The target is a DinB-like domain-containing protein from Bacillales: MNFIEYDLLFESRNQLIGEISDLNETELDHRPSPGVWSIAQICHHLYLTEQVFTDVIANGIRERDFTTIIQKNIYLVSDRTKKFASPANLSPSANPFQLASIMDLLAESRDRLFQVLYEMDANTRLNKKKAKHPMFGDLSLDQWIELLSLHEQRHTKQIQEIKLSLL

The starting binder is a nanobody (VHH): QLQLVESGGGLVQPGGSLRLSCAASGFYAFQAYVAWVRQPHGKGLEYIATILLLPSIKYYSDSVKGRFTISRDNAKNTLYLQMNSLKPEDTAMYYCARWDFQVSSHKDYKGQGTQVTVSS

Structure prediction before any mutation:
């Protein structure tokens, strides 16, 4: 994992934690309207997403190298004016959450990702491995990691929007 | 910005113990992954230990396994390295650094270091 991907993971998570670390249970579990996720549900969705991405990365590490993998425009996910449907298997729990529980889940999924990256063979080249993404098609594994940070940043903006609507 | 400050080094006899601290400021609950590394005089950096955010997962280099213990206190934003059964070959400048598997330069992500000297 190169310096840029590591910085993106750190910066994105730091921004997310900064937005949620002082919320009370009412703010955390407030749904702006029926069919719209609460801040807690967004965080649970981020946990579920990171677990799936980690599975994809772990499996992709074991695949053969490819000579050329076309870089995709994954920065499209950063544009909040575009609608992106969430897959059903990444829908969050409807149950309420405590902040400490959310923080533990986020740490758990991040630890698992880093365990996979730490334990991979030192000769592994993430930019020579790929896995199919439902929206972008074949992505190199370094783009999977970068996409994880961009997806998180998109949801941090959503959290900021909800916080403004609270008063 | 992220700042890391090491402390707890000193002079100790062989077989002795020291506990190093790494105080972090500028990020929430120590959410960055941080490792201990060391640099013996006139040599390159050597990886020592890493701990993940949840305290049950720890990694050690073979040279320190069984003698050193890494831990963290998230409430204090502090990482620790307990060093037991110290040997002269453990003499080095010890740093805590942001964990990066691929970057050869840790200077932008580590503190000023704390000297450990193991000598009779």
């Amino acid at each position: 994992m190169n310096f840029i991907e590591y910085d993106l993971l750190f910066e994105s998570r730091n921004q997310l934690i900064g937005e949620i670390s002082d919320l009370n249970e009412t703010e955390l579990d407030h749904r702006p309207s029926p069919g719209v996720w609460s801040i807690a549900q967004i965080c649970h969705h981020l946990y579920l997403t990171e677990q799936v991405f980690t599975d994809v990365i772990a499996n992709g590490i074991r695949e053969r190298d490819f000579t050329t993998i076309i870089q995709k425009n994954i920065y499209l996910v950063s544009d909040r004016t575009k609608k992106f449907a969430s897959p059903a298997n990444l829908s969050p729990s409807a149950n309420p959450f405590q902040l400490a529980s959310i923080m533990d889940l986020l740490a758990e999924s991040r630890d698992r990702l880093f365990q996979v990256l730490y334990e991979m063979d030192a000769n592994t080249r993430l930019n020579k491995k790929k896995a199919k993404h439902p929206m972008f098609g074949d992505l190199s594994l370094d783009q999977w990691i970068e996409l994880l940070s961009l997806h998180e940043q998109r949801h941090t903006k959503q959290i900021q929007e909800i916080k403004l609507s609270l008063l | 910005q992220l700042q890391l400050v090491e402390s707890g080094g000193g002079l100790v006899q062989p077989g002795g113990s020291l506990r190093l601290s790494c105080a972090a400021s500028g990020f929430y609950a120590f959410q960055a992954y941080v490792a201990w590394v060391r640099q013996p005089h006139g040599k390159g950096l050597e990886y020592i230990a890493t701990i993940l955010l949840l305290p049950s997962i720890k990694y050690y280099s073979d040279s320190v396994k069984g003698r050193f213990t890494i831990s963290r206190d998230n409430a204090k934003n502090t990482l620790y390295l307990q060093m037991n059964s110290l040997k002269p070959e453990d003499t080095a400048m010890y740093y805590c650094a942001r964990w990066d598997f691929q970057v050869s330069s840790h200077k932008d992500y580590k503190g000023q270091g704390t000297q450990v000297t193991v000598s009779s």

The site is largely helical. One part includes the target's Tyr6, Asp7, Phe10 and Asn14, and the other its Asp111, Phe114, Tyr118 and Glu119, so both mix aromatic rings with acidic groups. Residues are numbered sequentially along each chain, not by an antibody scheme, and all mutations are in the binder. Every structure and effect on binding described here is computed, not measured.

## Trial 1: Phe27Arg + Leu53Phe

With Phe27Arg + Leu53Phe, predicted affinity falls. Phe27 only grazes target Phe10 and Asn14, while Leu53 rests against target Ala107 and Asp111 and hydrogen-bonds to the latter through its backbone. The variant cannot be placed reliably, and neither mutation can be blamed alone.

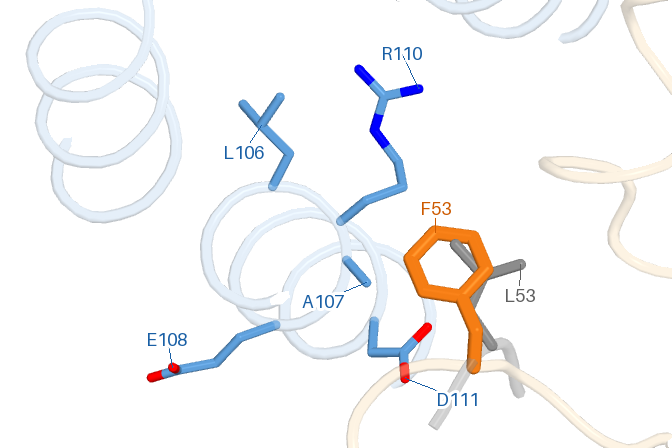
Leu53Phe is overlaid on the earlier pose near target Ala107 and Asp111, with the old side chain gray, the new one orange and target residues blue. Throughout, dashed lines are the polar contacts of just the one model drawn; the text follows the consensus of the predictions, so the two can differ.

## Trial 2: Arg98Tyr

Arg98Tyr makes a poorer predicted binder. The arginine lies against target Tyr6 and forms a salt bridge with Asp7. No dependable pose emerges for the variant, but losing the positive charge is a likely cause.

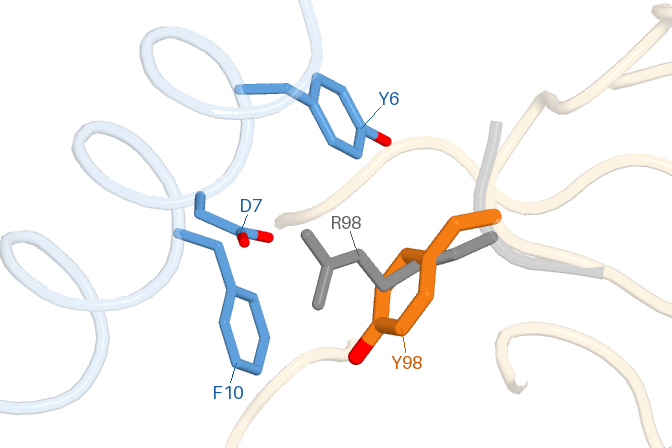
Arg98Tyr is overlaid on the earlier pose beside target Tyr6, Asp7 and Phe10.

## Trial 3: Tyr59Arg

Tyr59Arg lowers predicted affinity. The tyrosine packs against target Tyr118 and hydrogen-bonds to Glu119. Arginine could in principle pair with that glutamate, so the ring may be what is missed, although the variant's placement is too uncertain to tell.

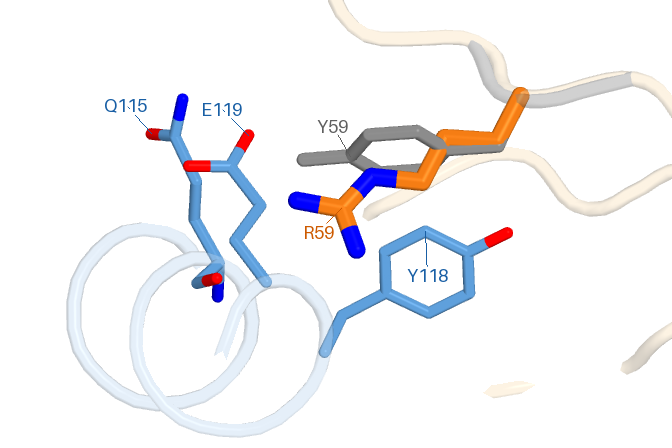
Tyr59Arg is overlaid on the earlier pose near target Gln115, Tyr118 and Glu119.

## Trial 4: Leu53Pro

Predicted affinity falls with Leu53Pro. Proline restricts the backbone and lacks an amide hydrogen, so it probably disrupts the backbone hydrogen bond to target Asp111. There is no trustworthy pose to confirm this.

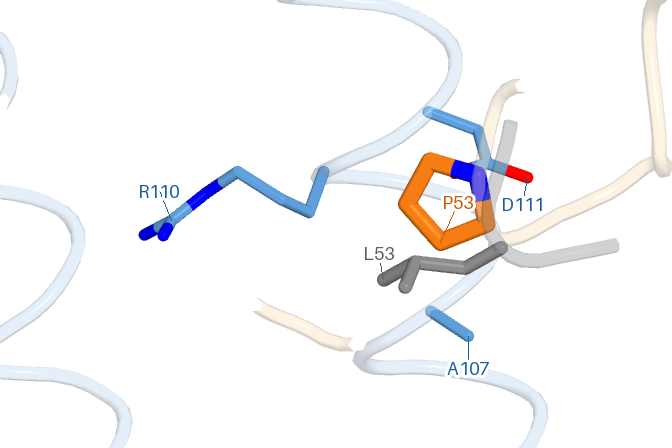
Leu53Pro is overlaid on the earlier pose by target Ala107, Arg110 and Asp111.

## Trial 5: Leu54Asn

Leu54Asn raises predicted affinity sharply, and this variant replaces the start as the working design. Asparagine keeps the backbone hydrogen bond to target Asp111 but gives up leucine's packing against Ala107, Glu108 and Asp111. A polar side chain may suit this acidic patch better. Binder Leu52 and Tyr59 also gain contacts with target Gln115.

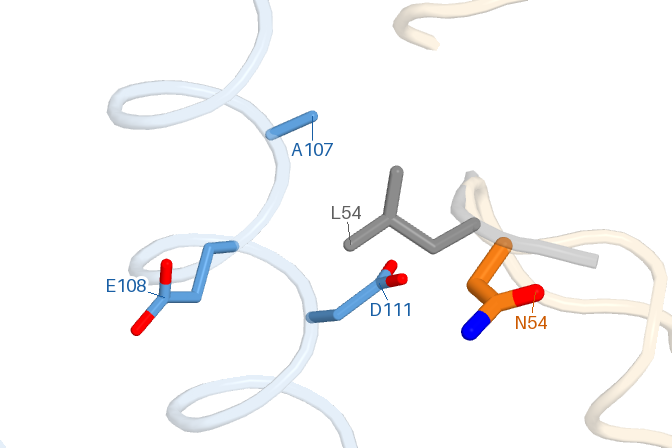
Leu54Asn is shown with target Ala107, Glu108 and Asp111.

## Trial 6: Arg98Lys + Asp100Ala

Arg98Lys + Asp100Ala gives a better predicted binder, and both mutations are kept. Lysine preserves the salt bridge to target Asp7, while its packing moves from Asp7 and Phe10, where the arginine now sits, to Phe3 and Tyr6. Alanine gives up the aspartate's contact with target Phe3 and only brushes Met1. Either change could account for the gain.

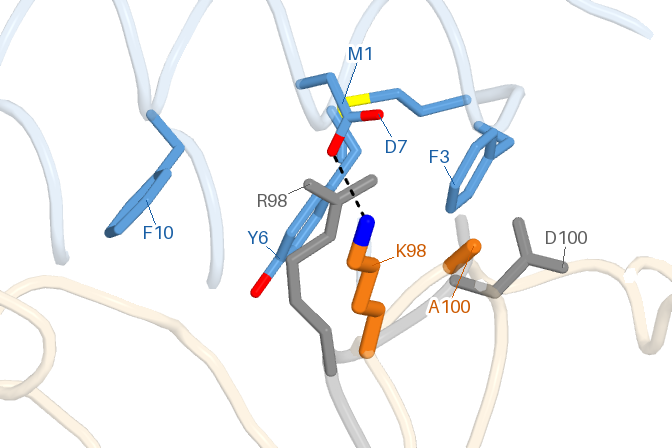
Arg98Lys + Asp100Ala is shown with target Met1, Phe3, Tyr6, Asp7 and Phe10.

## Trial 7: Phe101Pro

With Phe101Pro, predicted affinity falls. Phe101 has no stable partner in the working design, whereas proline meets target Phe114, Leu117 and Tyr118. These added contacts do not explain the result; a constrained loop, or binder Trp99 parting from target Phe114, might.

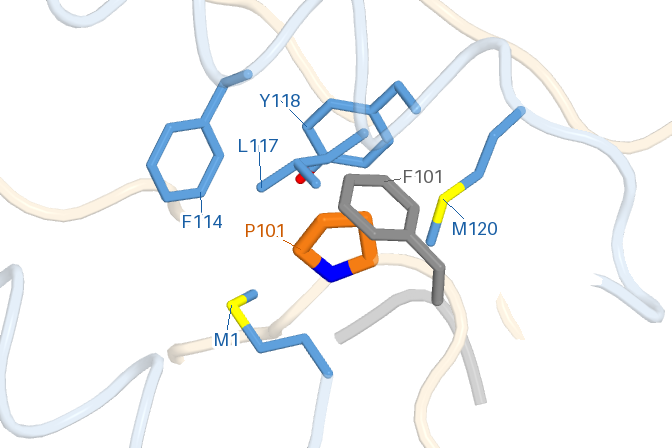
Phe101Pro appears with target Phe114, Leu117 and Tyr118.

## Trial 8: Ala32Tyr

Ala32Tyr makes a far poorer predicted binder. Tyrosine retains alanine's contact with target Phe10 and adds a hydrogen bond to Glu11, but the pose shifts and binder Tyr28 leaves target Asn14. The ring is probably too bulky for the original arrangement.

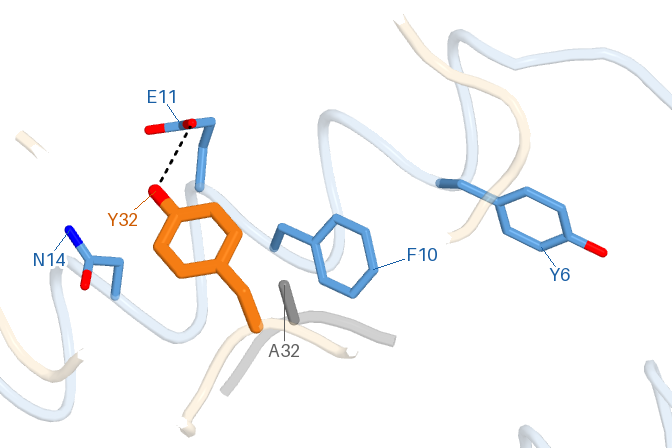
Ala32Tyr is drawn with target Tyr6, Phe10, Glu11 and Asn14.

## Trial 9: Lys98Phe

Lys98Phe lowers predicted affinity. The salt bridge to target Asp7 and the packing against Phe3 and Tyr6 give way to contact with Phe10 in a shifted pose. Together with Arg98Tyr, this suggests that a ring cannot replace the positive charge.

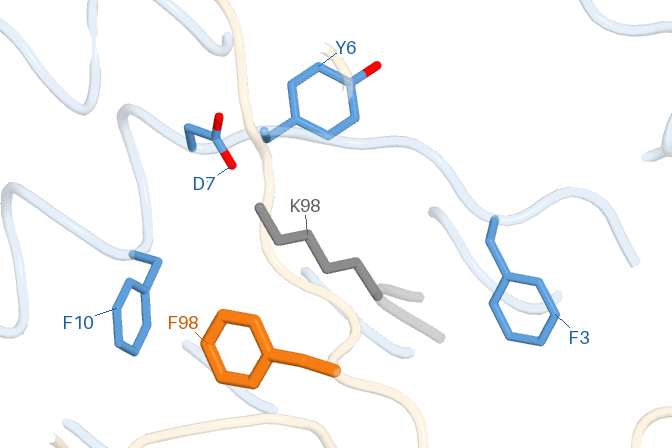
Lys98Phe appears with target Phe3, Tyr6, Asp7 and Phe10.

## Trial 10: Trp99Leu

Predicted affinity rises with Trp99Leu, which joins the working design. Tryptophan packs against target Phe114 and Tyr118, while leucine only skims Met1, Tyr6 and Phe114. Binder Phe101, however, now settles onto target Met1 and Phe114, so the smaller residue may help by making room for a neighbor.

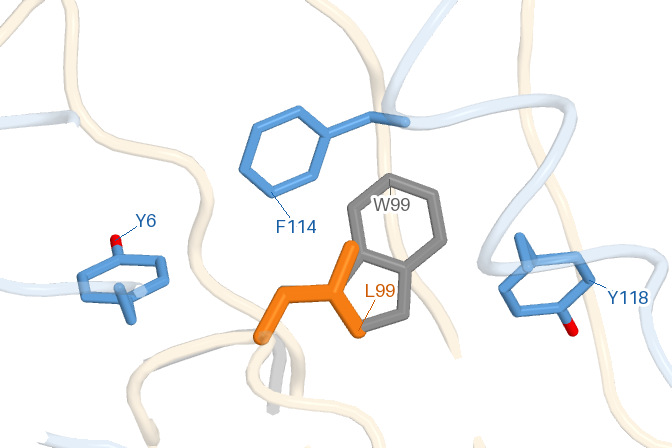
Trp99Leu is shown with target Tyr6, Phe114 and Tyr118.

## Trial 11: Tyr33Phe

Tyr33Phe sends predicted affinity steeply down. Tyr33 lies against target Arg110, Asp111 and Phe114 and hydrogen-bonds to both the side chain and backbone of Asp111. Phenylalanine loses these contacts and meets target Phe10 in an altered pose, suggesting that the hydroxyl anchors the binder.

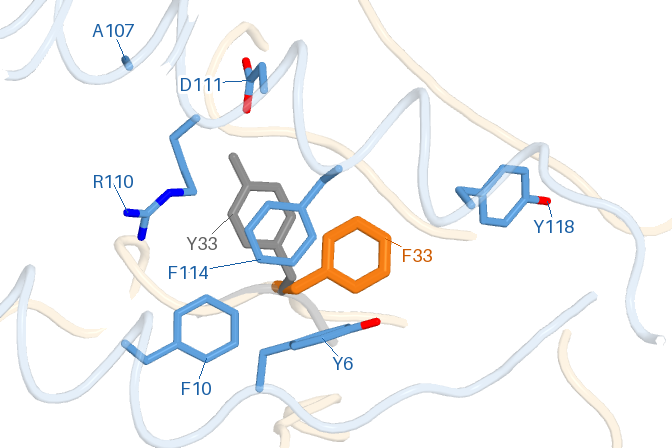
Tyr33Phe is drawn with target Phe10, Arg110, Asp111 and Phe114.

## Trial 12: Tyr109Asn

Tyr109Asn yields a much poorer predicted binder. Both residues touch target Phe3, so the contacts alone do not explain the drop. A small amide may cover that ring less well than tyrosine does.

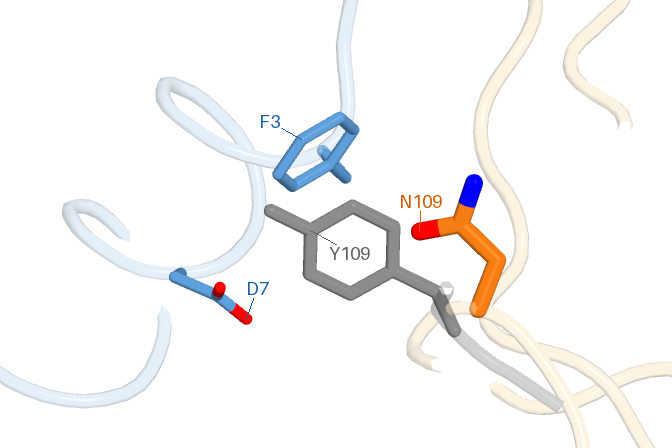
Tyr109Asn appears with target Phe3 and Asp7.

## Trial 13: Tyr33Phe + Phe101Tyr

With Tyr33Phe + Phe101Tyr, predicted affinity falls sharply. Position 33 keeps its packing but loses its hydrogen bonds. As the pose shifts, position 101 trades target Met1, Phe114, Leu117 and Tyr118 for Phe3 and a backbone hydrogen bond with Ile4. Tyr33Phe is already costly alone, so the effect of Phe101Tyr is unresolved.

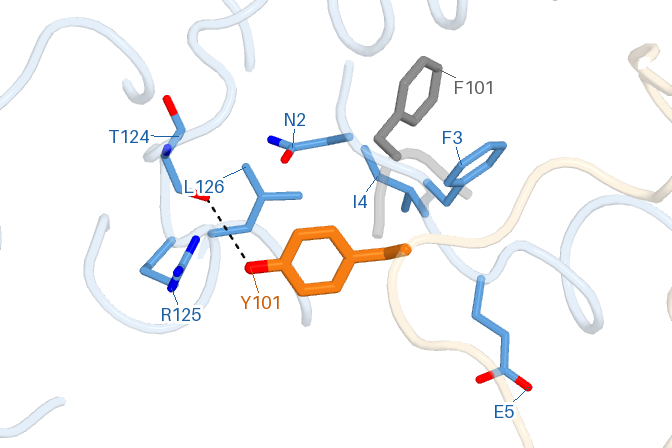
Phe101Tyr is shown with target Asn2, Phe3, Ile4 and Glu5.

## Trial 14: Gln31Arg

Gln31Arg greatly lowers predicted affinity. Glutamine rests on target Ile17, whereas arginine finds no lasting partner. Binder Phe27 also loses a backbone hydrogen bond to target Asn14. The longer, charged side chain may fit poorly beside the isoleucine and unsettle the loop.

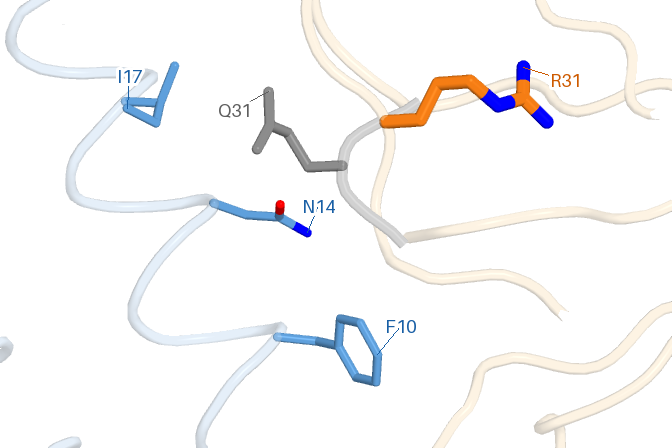
Gln31Arg is drawn with target Phe10, Asn14 and Ile17.

## Trial 15: Tyr59Phe + Phe101Val

Tyr59Phe + Phe101Val makes a far poorer predicted binder. Phe59 still packs against target Tyr118 but cannot hydrogen-bond to Glu119. Val101 leaves the target's hydrophobic patch around Phe114 and only grazes Phe3 and Ile4 in a shifted pose. Either loss could matter.

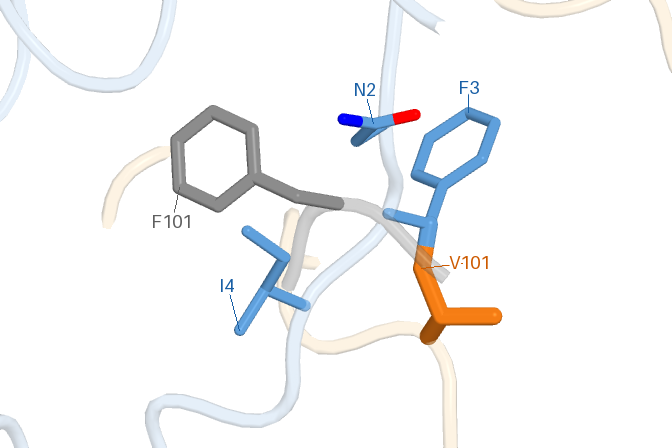
Phe101Val is shown near target Asn2, Phe3 and Ile4, with the old binder overlaid on the new pose.

## Trial 16: Tyr109Leu

Predicted affinity falls steeply with Tyr109Leu. Leucine does not maintain tyrosine's contact with target Phe3. Since both a polar and an aliphatic replacement fare badly, tyrosine's reach or aromatic ring probably matters.

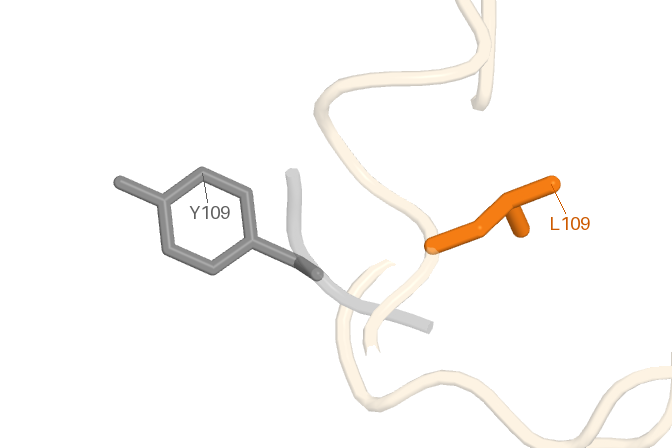
Tyr109Leu is shown with the old binder overlaid on the new pose and no target residue near enough to draw.

## Trial 17: Val34Leu

Val34Leu gives a much poorer predicted binder. Valine's slight contact with target Tyr6 disappears, which seems too little to explain the drop. Binder Phe27 and Tyr28 also lose target Asn14, so the larger side chain may disturb the preceding loop.

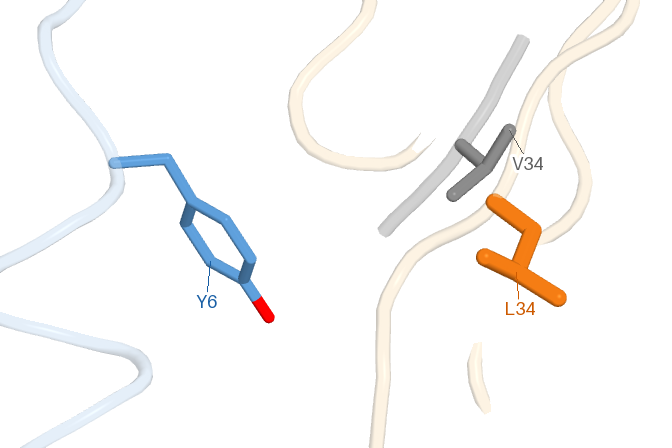
Val34Leu appears with target Tyr6.

## Trial 18: Tyr28Ser + Phe101Trp

With Tyr28Ser + Phe101Trp, predicted affinity falls a long way. Serine loses the tyrosine's packing against target Asn14, Ile17 and Gly18, while tryptophan retains only target Tyr118 among the phenylalanine's partners. Both lose packing, and their contributions cannot be separated.

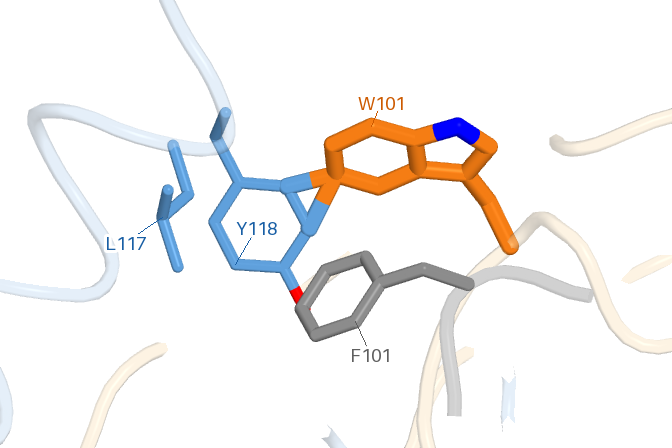
Phe101Trp is shown near target Leu117 and Tyr118, with the old binder overlaid on the new pose.

## What the target favors

The best design is that of trial 10, carrying Leu54Asn + Arg98Lys + Trp99Leu + Asp100Ala. It is a far better predicted binder than the start, with a confidently modelled interface.

Its sequence is: QLQLVESGGGLVQPGGSLRLSCAASGFYAFQAYVAWVRQPHGKGLEYIATILLNPSIKYYSDSVKGRFTISRDNAKNTLYLQMNSLKPEDTAMYYCAKLAFQVSSHKDYKGQGTQVTVSS

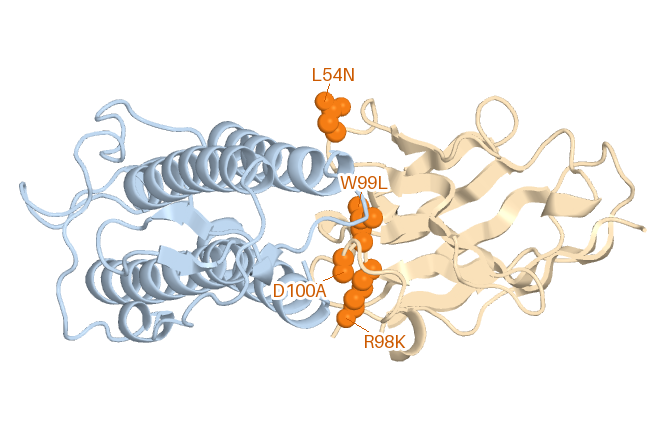
The final complex shows the target in pale blue and the binder in pale orange, with side chains that differ from the start as orange spheres.

The predictions favor a binder that satisfies the target's acidic groups. Target Asp111 takes hydrogen bonds from binder Tyr33 and the backbone at positions 53 and 54, where asparagine at 54 does much better than leucine. Target Asp7 calls for a positive side chain at binder position 98, and binder Tyr59 serves both target Glu119 and Tyr118.

Around these polar contacts, the models favor binder Tyr109 against target Phe3 and binder Gln31 against target Ile17. Binder Tyr28 and Phe101 add broad packing, though most evidence for them comes from paired mutations.

The predictions argue against extra bulk at binder positions 32, 34 and 99, proline at 53 or 101, an uncharged ring at 98, and removal of the Tyr33 hydroxyl. Added contacts alone are a poor guide here, since a smaller side chain that touches less of the target can give the better predicted binder.